# Tuning a minibinder against a lipocalin-like protein

The target is a lipocalin-like domain-containing protein from Paracraurococcus sp. LOR1-02, or possibly one domain of it. The site spans several beta strands and nearby loops, which a 63-residue minibinder faces with its second and third helices.

Target sequence: MTALAGTMWKLLEVTAVDAAGQEVPSPIGSHPLGFVMFGEDRMLVAVADARPAAALQDAPARALVSYTGTYRFDGSELVTATDAASRPDLMMEQVREMRFEGATRLVVTPRNSLLGRTGGLVFVWERVG

Starting binder: MSEAAEELKKLISEDKNPSEDMKRVKKFLYMVVKESPDDPEIIRNVIDMYLIWSKIEEEKRRR

Predicted starting complex, target first:
Amino acid sequence: MTALAGTMWKLLEVTAVDAAGQEVPSPIGSHPLGFVMFGEDRMLVAVADARPAAALQDAPARALVSYTGTYRFDGSELVTATDAASRPDLMMEQVREMRFEGATRLVVTPRNSLLGRTGGLVFVWERVG
Amino acid sequence: MSEAAEELKKLISEDKNPSEDMKRVKKFLYMVVKESPDDPEIIRNVIDMYLIWSKIEEEKRRR
Repeated sequence: MTALAGTMWKLLEVTAVDAAGQEVPSPIGSHPLGFVMFGEDRMLVAVADARPAAALQDAPARALVSYTGTYRFDGSELVTATDAASRPDLMMEQVREMRFEGATRLVVTPRNSLLGRTGGLVFVWERVG
Repeated sequence: MSEAAEELKKLISEDKNPSEDMKRVKKFLYMVVKESPDDPEIIRNVIDMYLIWSKIEEEKRRR
């Protein structure tokens, strides 16, 4: 039994920074929507730009990151063996640094390449189940 | 409500004896659909993820 098994979290924010530490626009877009759940041995995540359809008319395509797979968690590093994903470039081992902030907040830092970036992304989640 | 969202609701209601993990998957999908825009791309994606997870759970029950 891990500290993650049986939990569900809602995305609160995505922060992206450049090499100088300055905040830049998030690759998820202006309306981040996300949920992640952890079962006994599998997890499932979906993160999307939830812009209304009218706001997509001349804008970049909606960002959508979703994957599932078996996971292991050692207390700080989450590793997911991805076996299904929304995009082919997500079909890889997903490595996340995880930091709990009290009982209800989770700060997640991707360690592998994600959305064309390696480093500089932080996802903040709130427990909802 | 889109036809994709109605399809998802029908699919998740058909499982009468879900495991605890499958219950969490259903809640996950409900929350995504509830808070997302009515967008076929997002909804189709979560349907696909549900079907994959459901197949894995069925295979576990057969062992």

All structures and binding effects here are computed, not measured. Each variant mutates the parent, the best binder so far, and replaces it only if predicted binding improves.

## p.Glu41Thr and p.Ile56Val

Problem: In helix 3, Glu41 rests on target Leu64 and Ile56 on target Arg42. What does shortening both do?

Solution: Predicted affinity rises, and both mutations are kept. Thr41 only grazes target Leu64, while Val56 still meets target Arg42. The contacts explain neither the gain nor which mutation supplies it.

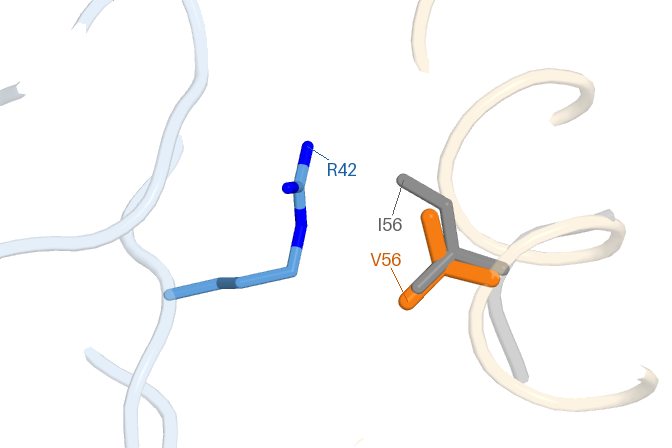
The p.Ile56Val mutation beside target Arg42, with the old side chain gray, the new one orange and the target blue. Only one of the repeated predictions is pictured each time, with dashes for its possible hydrogen bonds; the text goes by what most predictions agree on, which may be fewer bonds.

## p.Glu35Lys

Problem: Glu35 in helix 2 forms a salt bridge with target Lys10 and touches target Phe35. What if its charge is reversed?

Solution: Predicted binding is weaker. Lys35 lies against target Leu33 and Phe35, but the salt bridge is gone. A positive charge probably sits poorly near the target's lysine.

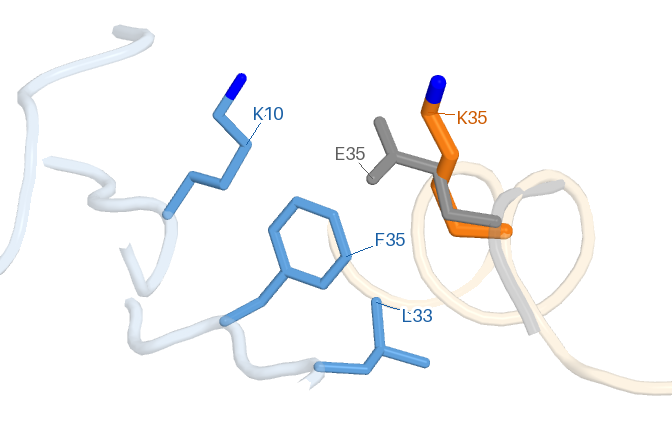
The p.Glu35Lys mutation with target Lys10, Leu33 and Phe35.

## p.Arg24Tyr

Problem: Arg24 in helix 2 lies across target Gly6 and Met37. How does a ring fare here?

Solution: The mutation is computed to be unfavorable. Tyr24 retains only target Gly6, and binder Phe28 loses target Val45 and Ala46. A rigid ring may follow this surface less well than a flexible chain.

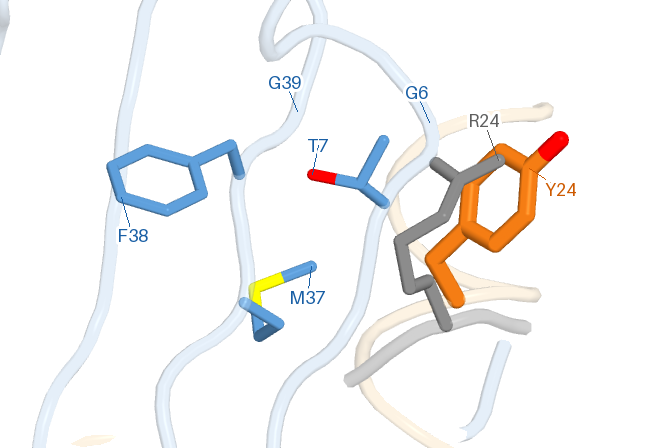
The p.Arg24Tyr mutation near target Gly6 and Met37.

## p.Ile52Val

Problem: Ile52 in helix 3 sits on target Ala84. Does removing one carbon matter?

Solution: The mutation is expected to enhance affinity and joins the parent. Val52 keeps the same contact, so the smaller side chain may simply fit more comfortably.

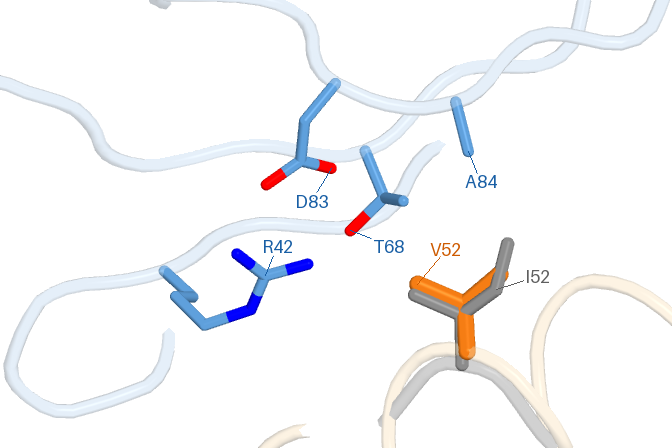
The p.Ile52Val mutation beside target Asp83 and Ala84.

## p.Val25Ile and p.Ile42Val

Problem: Val25 in helix 2 touches target Met37, and Ile42 in helix 3 touches target Ala48 and Arg62. What if they trade side chains?

Solution: Predicted affinity falls. Ile25 keeps its partner, but Val42 switches to target Leu33 and Phe35, and binder Phe28 loses target Val45 and Ala46. The helices may settle less snugly.

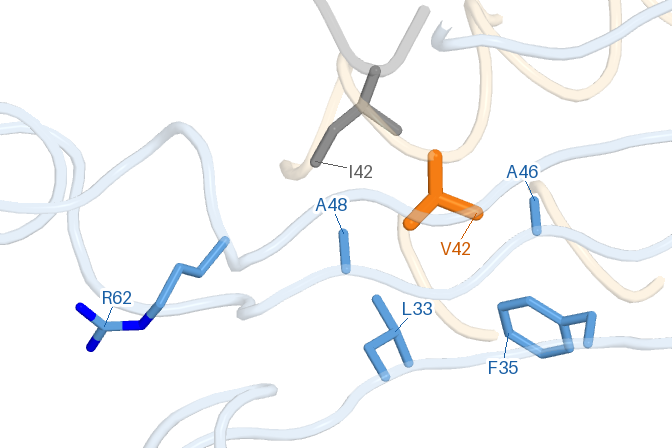
The p.Ile42Val mutation among target Leu33, Phe35, Ala48 and Arg62.

## p.Asp21Glu and p.Arg24Lys

Problem: Asp21 in helix 2 hydrogen-bonds to the backbone of target Glu40, near target Asp41. Arg24 covers target Gly6 and Met37. What follows from swaps that preserve charge?

Solution: The pair is expected to reduce affinity. Glu21 keeps the bond but sits near both target acids, while Lys24 only skims the surface. Repulsion and looser packing could each contribute.

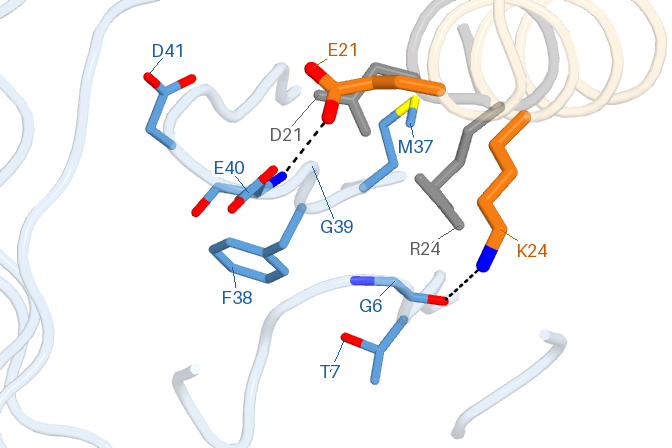
The p.Asp21Glu and p.Arg24Lys mutations with target Gly6, Met37, Glu40 and Asp41.

## p.Met31Asp, p.Pro37Tyr and p.Val52Leu

Problem: Met31 in helix 2 contacts target Met8 and Phe35, the binder's loop residue Pro37 meets target Ala50, and Val52 meets target Ala84. What happens when all three change?

Solution: Predicted affinity falls sharply. Asp31 puts a charge against the same hydrophobic partners, Tyr37 makes little contact, and Leu52 moves to target Asp83. Stripping water from Asp31 is a plausible cost, though its effect is not isolated.

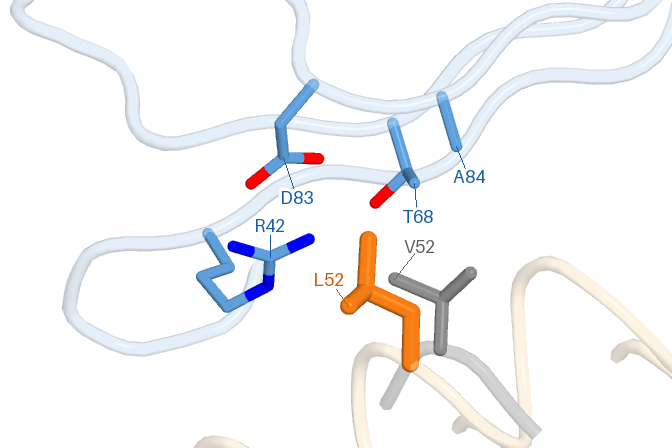
The p.Val52Leu mutation near target Asp83 and Ala84.

## p.Trp53Phe

Problem: Trp53 in helix 3 spans target Met37, Arg42, Met43 and Leu44 and hydrogen-bonds to target Thr68. How does a smaller ring compare?

Solution: Predicted binding weakens. Phe53 reaches only target Met37 and Arg42, and its ring cannot make that hydrogen bond. Broad coverage seems to matter here.

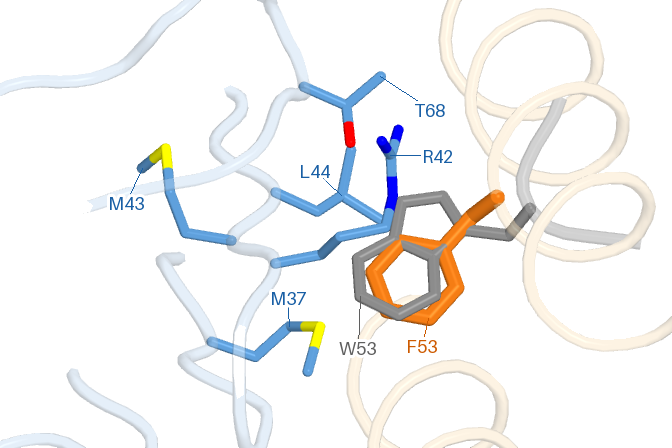
The p.Trp53Phe mutation with target Met37, Arg42, Met43, Leu44 and Thr68.

## p.Met31Tyr, p.Asn45His and p.Met49Thr

Problem: Met31 touches target Met8 and Phe35. In helix 3, Asn45 hydrogen-bonds to target Ser66, and Met49 reaches target Leu44, Ser66, Thr68, Ala84 and Ala85. What do two rings and a threonine do?

Solution: They are computed to be strongly unfavorable. Tyr31 adds target Val128, but His45 loses the hydrogen bond and Thr49 retains only target Leu44 and Thr68. Threonine may be too short to fill methionine's space.

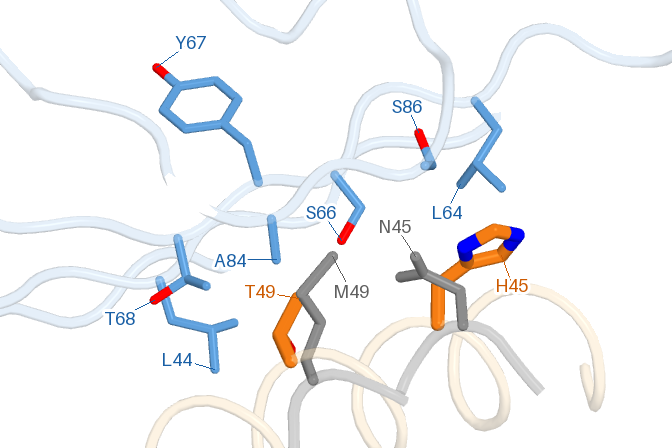
The p.Met49Thr and p.Asn45His mutations among target Leu44, Leu64, Ser66 and Thr68.

## p.Lys27Arg

Problem: Lys27 in helix 2 leans on target Met8. Does arginine behave differently?

Solution: Predicted affinity is essentially unchanged, so the parent stays. Arg27 adds a hydrogen bond to the backbone of target Val128, perhaps merely replacing one to water.

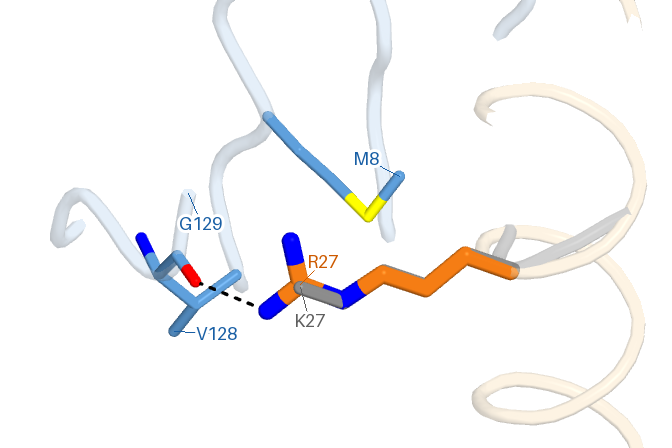
The p.Lys27Arg mutation beside target Met8 and Val128.

## p.Arg24Thr and p.Phe28Arg

Problem: Arg24 meets target Gly6 and Met37. One turn along, Phe28 nestles among target Met8, Phe35, Val36, Met37, Leu44, Val45 and Ala46. What if they become threonine and arginine?

Solution: Predicted binding is far weaker, and the binder shifts position. Thr24 hardly reaches the target. Arg28 bonds to the backbone of target Gly6 but leaves much of the hydrophobic patch, which probably accommodates charge poorly.

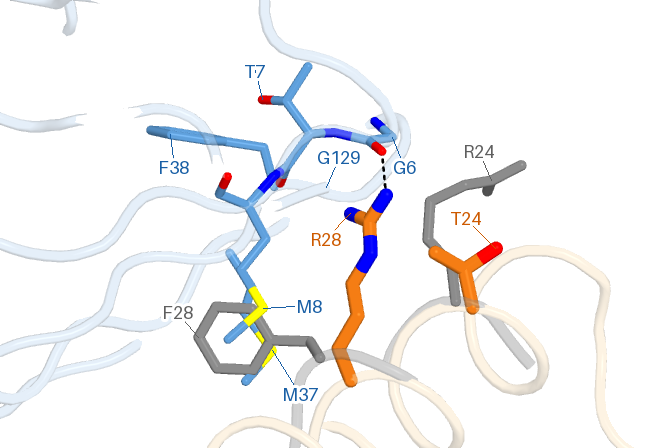
The p.Phe28Arg and p.Arg24Thr mutations near target Gly6, Met8 and Met37, with the old binder overlaid on the new pose.

## p.Arg24His, p.Val32Met and p.Met49Trp

Problem: Arg24 contacts target Gly6 and Met37, Val32 in helix 2 touches target Phe35, and Met49 lies among target Leu44, Thr68 and Ala84. How do histidine, methionine and tryptophan fit?

Solution: Predicted affinity drops. His24 bonds to the backbone of target Gly6 and Thr7, Met32 adds target Ala46, and Trp49 bonds to target Ser66 while leaving target Thr68. These contacts offer no clear explanation.

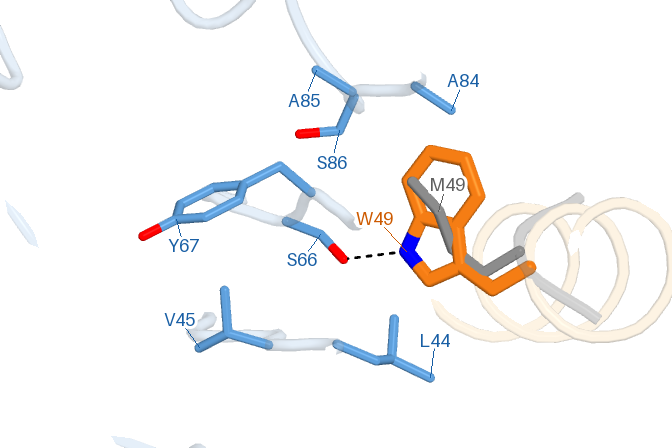
The p.Met49Trp mutation among target Leu44, Ser66 and Ala84.

## p.Pro18Asn, p.Val25Ala and p.Ile42Leu

Problem: Pro18, in a binder loop, has no lasting target contact. Val25 touches target Met37, and Ile42 touches target Ala48 and Arg62. What does this combination do?

Solution: Predicted binding is stronger, and all three mutations carry forward. Asn18 still has no stable partner, Ala25 keeps target Met37, and Leu42 only brushes the surface. Binder Arg24 gains a bond to the backbone of target Gly6, and binder Trp53 reaches target Gly39. The helices may seat better, but no single mutation can be credited.

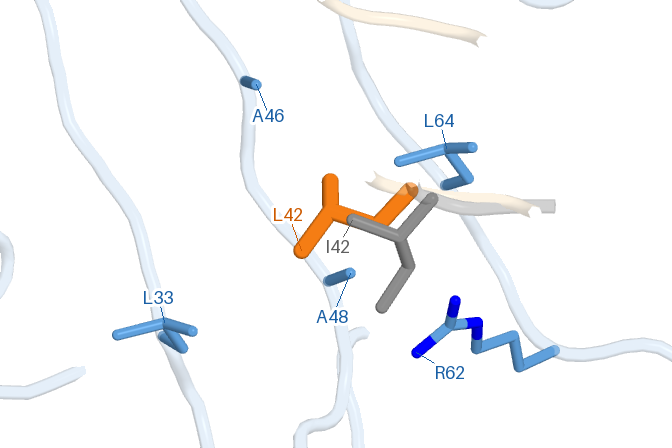
The p.Ile42Leu mutation with target Leu33, Ala46, Ala48, Arg62 and Leu64.

## p.Glu35Ile and p.Asp39Arg

Problem: Glu35 now rests against target Lys10, Leu33 and Phe35, while Asp39, in a binder loop, forms a salt bridge with target Arg62. What if both acids go?

Solution: The change is expected to reduce affinity. Ile35 keeps target Lys10 and Phe35. Arg39 bonds to the backbone of target Asp49 but lies near target Arg62, likely turning attraction into repulsion.

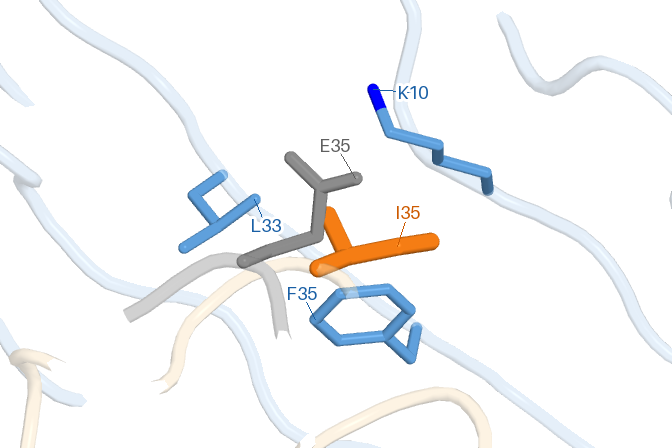
The p.Glu35Ile mutation beside target Lys10, Leu33 and Phe35.

## p.Met31Leu

Problem: In this parent, Met31 contacts target Phe35 and Val128. What does a branched side chain change?

Solution: Predicted affinity holds steady, and the mutation is not kept. Leu31 still covers target Phe35, suggesting that either hydrophobic residue serves.

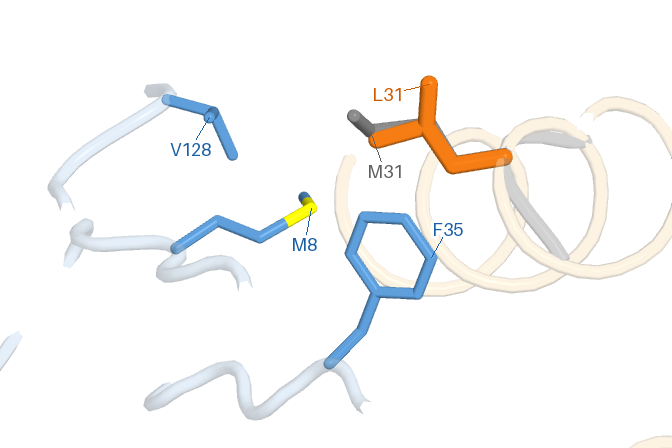
The p.Met31Leu mutation near target Met8, Phe35 and Val128.

## p.Ser13Glu and p.Lys27Arg

Problem: Ser13 in helix 1 has no consistent target partner, and Lys27 touches target Met8. How do these mutations fare together?

Solution: They are computed to be about neutral, leaving the parent in place. Glu13 stays out of the interface, and Arg27 again bonds to the backbone of target Val128 without evident benefit.

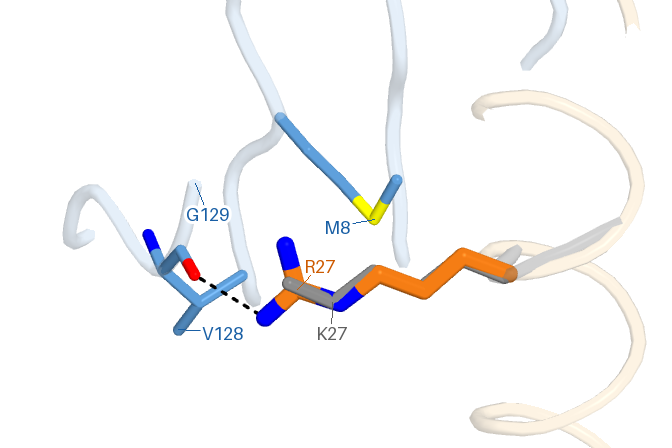
The p.Lys27Arg mutation with target Met8, Val128 and Gly129.

## p.Arg24Lys, p.Phe28Val and p.Val52Arg

Problem: Arg24 engages target Gly6 and Met37, Phe28 fills the hydrophobic patch, and Val52 sits on target Ala84. What comes of replacing all three?

Solution: Predicted affinity falls. Lys24 preserves its contacts and Arg52 gains a salt bridge to target Asp83, but Val28 reaches only target Met8 and Met37. Lost packing is a likely cost, as is repulsion between binder Arg52 and target Arg42.

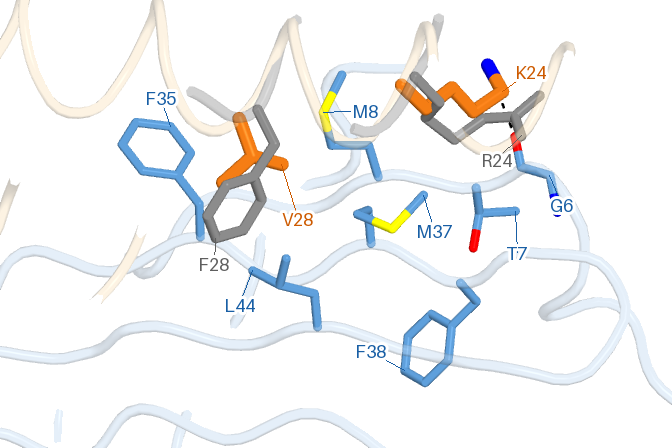
The p.Phe28Val and p.Arg24Lys mutations among target Gly6, Met8, Phe35, Met37 and Leu44.

## p.Arg24Leu and p.Trp53Tyr

Problem: Arg24 contacts target Gly6 and Met37, while Trp53 spans target Met37, Gly39, Arg42, Met43 and Leu44. How do leucine and tyrosine compare?

Solution: Predicted binding is about the same, so neither is adopted. Leu24 loses a hydrogen bond but keeps both partners. Tyr53 retains most of tryptophan's footprint, and its backbone bonds to target Arg42. Preserved packing may explain the tolerance.

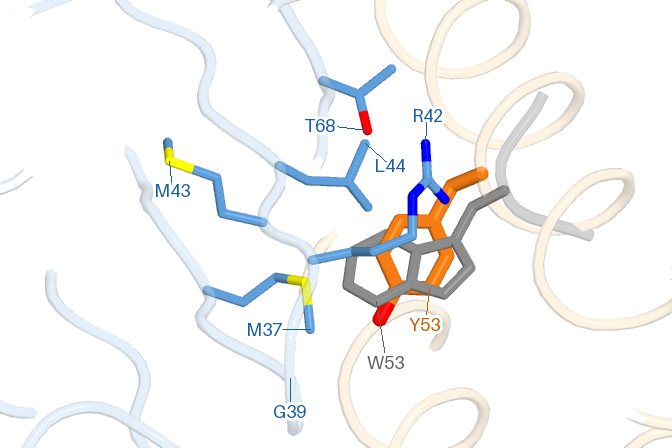
The p.Trp53Tyr mutation beside target Met37, Arg42, Met43 and Leu44.

## What this target wants from a binder

The best design carries p.Pro18Asn, p.Val25Ala, p.Glu41Thr, p.Ile42Leu, p.Ile52Val and p.Ile56Val. Its predicted binding is far stronger than the starting binder's, and its interface is modelled with confidence.

Final binder: MSEAAEELKKLISEDKNNSEDMKRAKKFLYMVVKESPDDPTLIRNVIDMYLVWSKVEEEKRRR

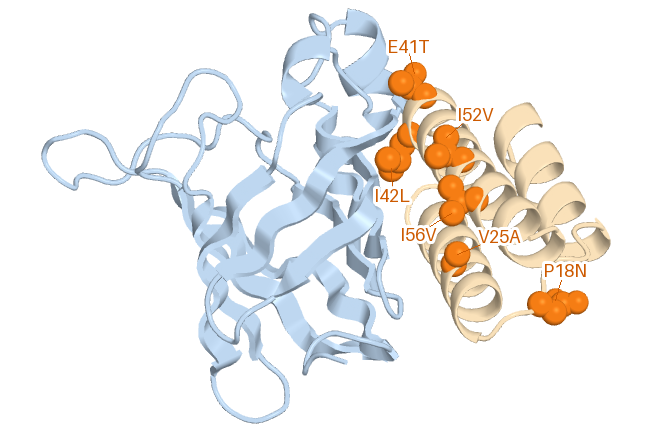
The final complex, with the target pale blue, the binder pale orange and the mutated side chains as orange spheres.

The predictions favor large hydrophobic side chains at the heart of the interface. Binder Phe28 covers the patch around target Phe35, Met37 and Leu44, binder Met49 reaches target Ala84 and Ala85, and binder Trp53 spreads over target Arg42 through Leu44. Tyrosine is tolerated at binder position 53, at least alongside Leu24. Position 24 otherwise favors arginine lying across target Gly6 and Met37, and position 31 accepts methionine or leucine.

Around this core, the predictions favor modest side chains on the binder: valine at 52 and, with evidence only from combinations, Ala25, Thr41, Leu42 and Val56. Acids suit binder positions 35 and 39, near target Lys10 and Arg62. The best design also retains polar links from Asp21, Asn45 and Lys60 to target Glu40, Ser66 and Asp41, respectively.

The changes to avoid, judging partly from combined mutations, are putting charge on the hydrophobic patch, bringing like charges together and shrinking the core residues until they lose coverage. An extra hydrogen bond alone is no reason to expect stronger binding.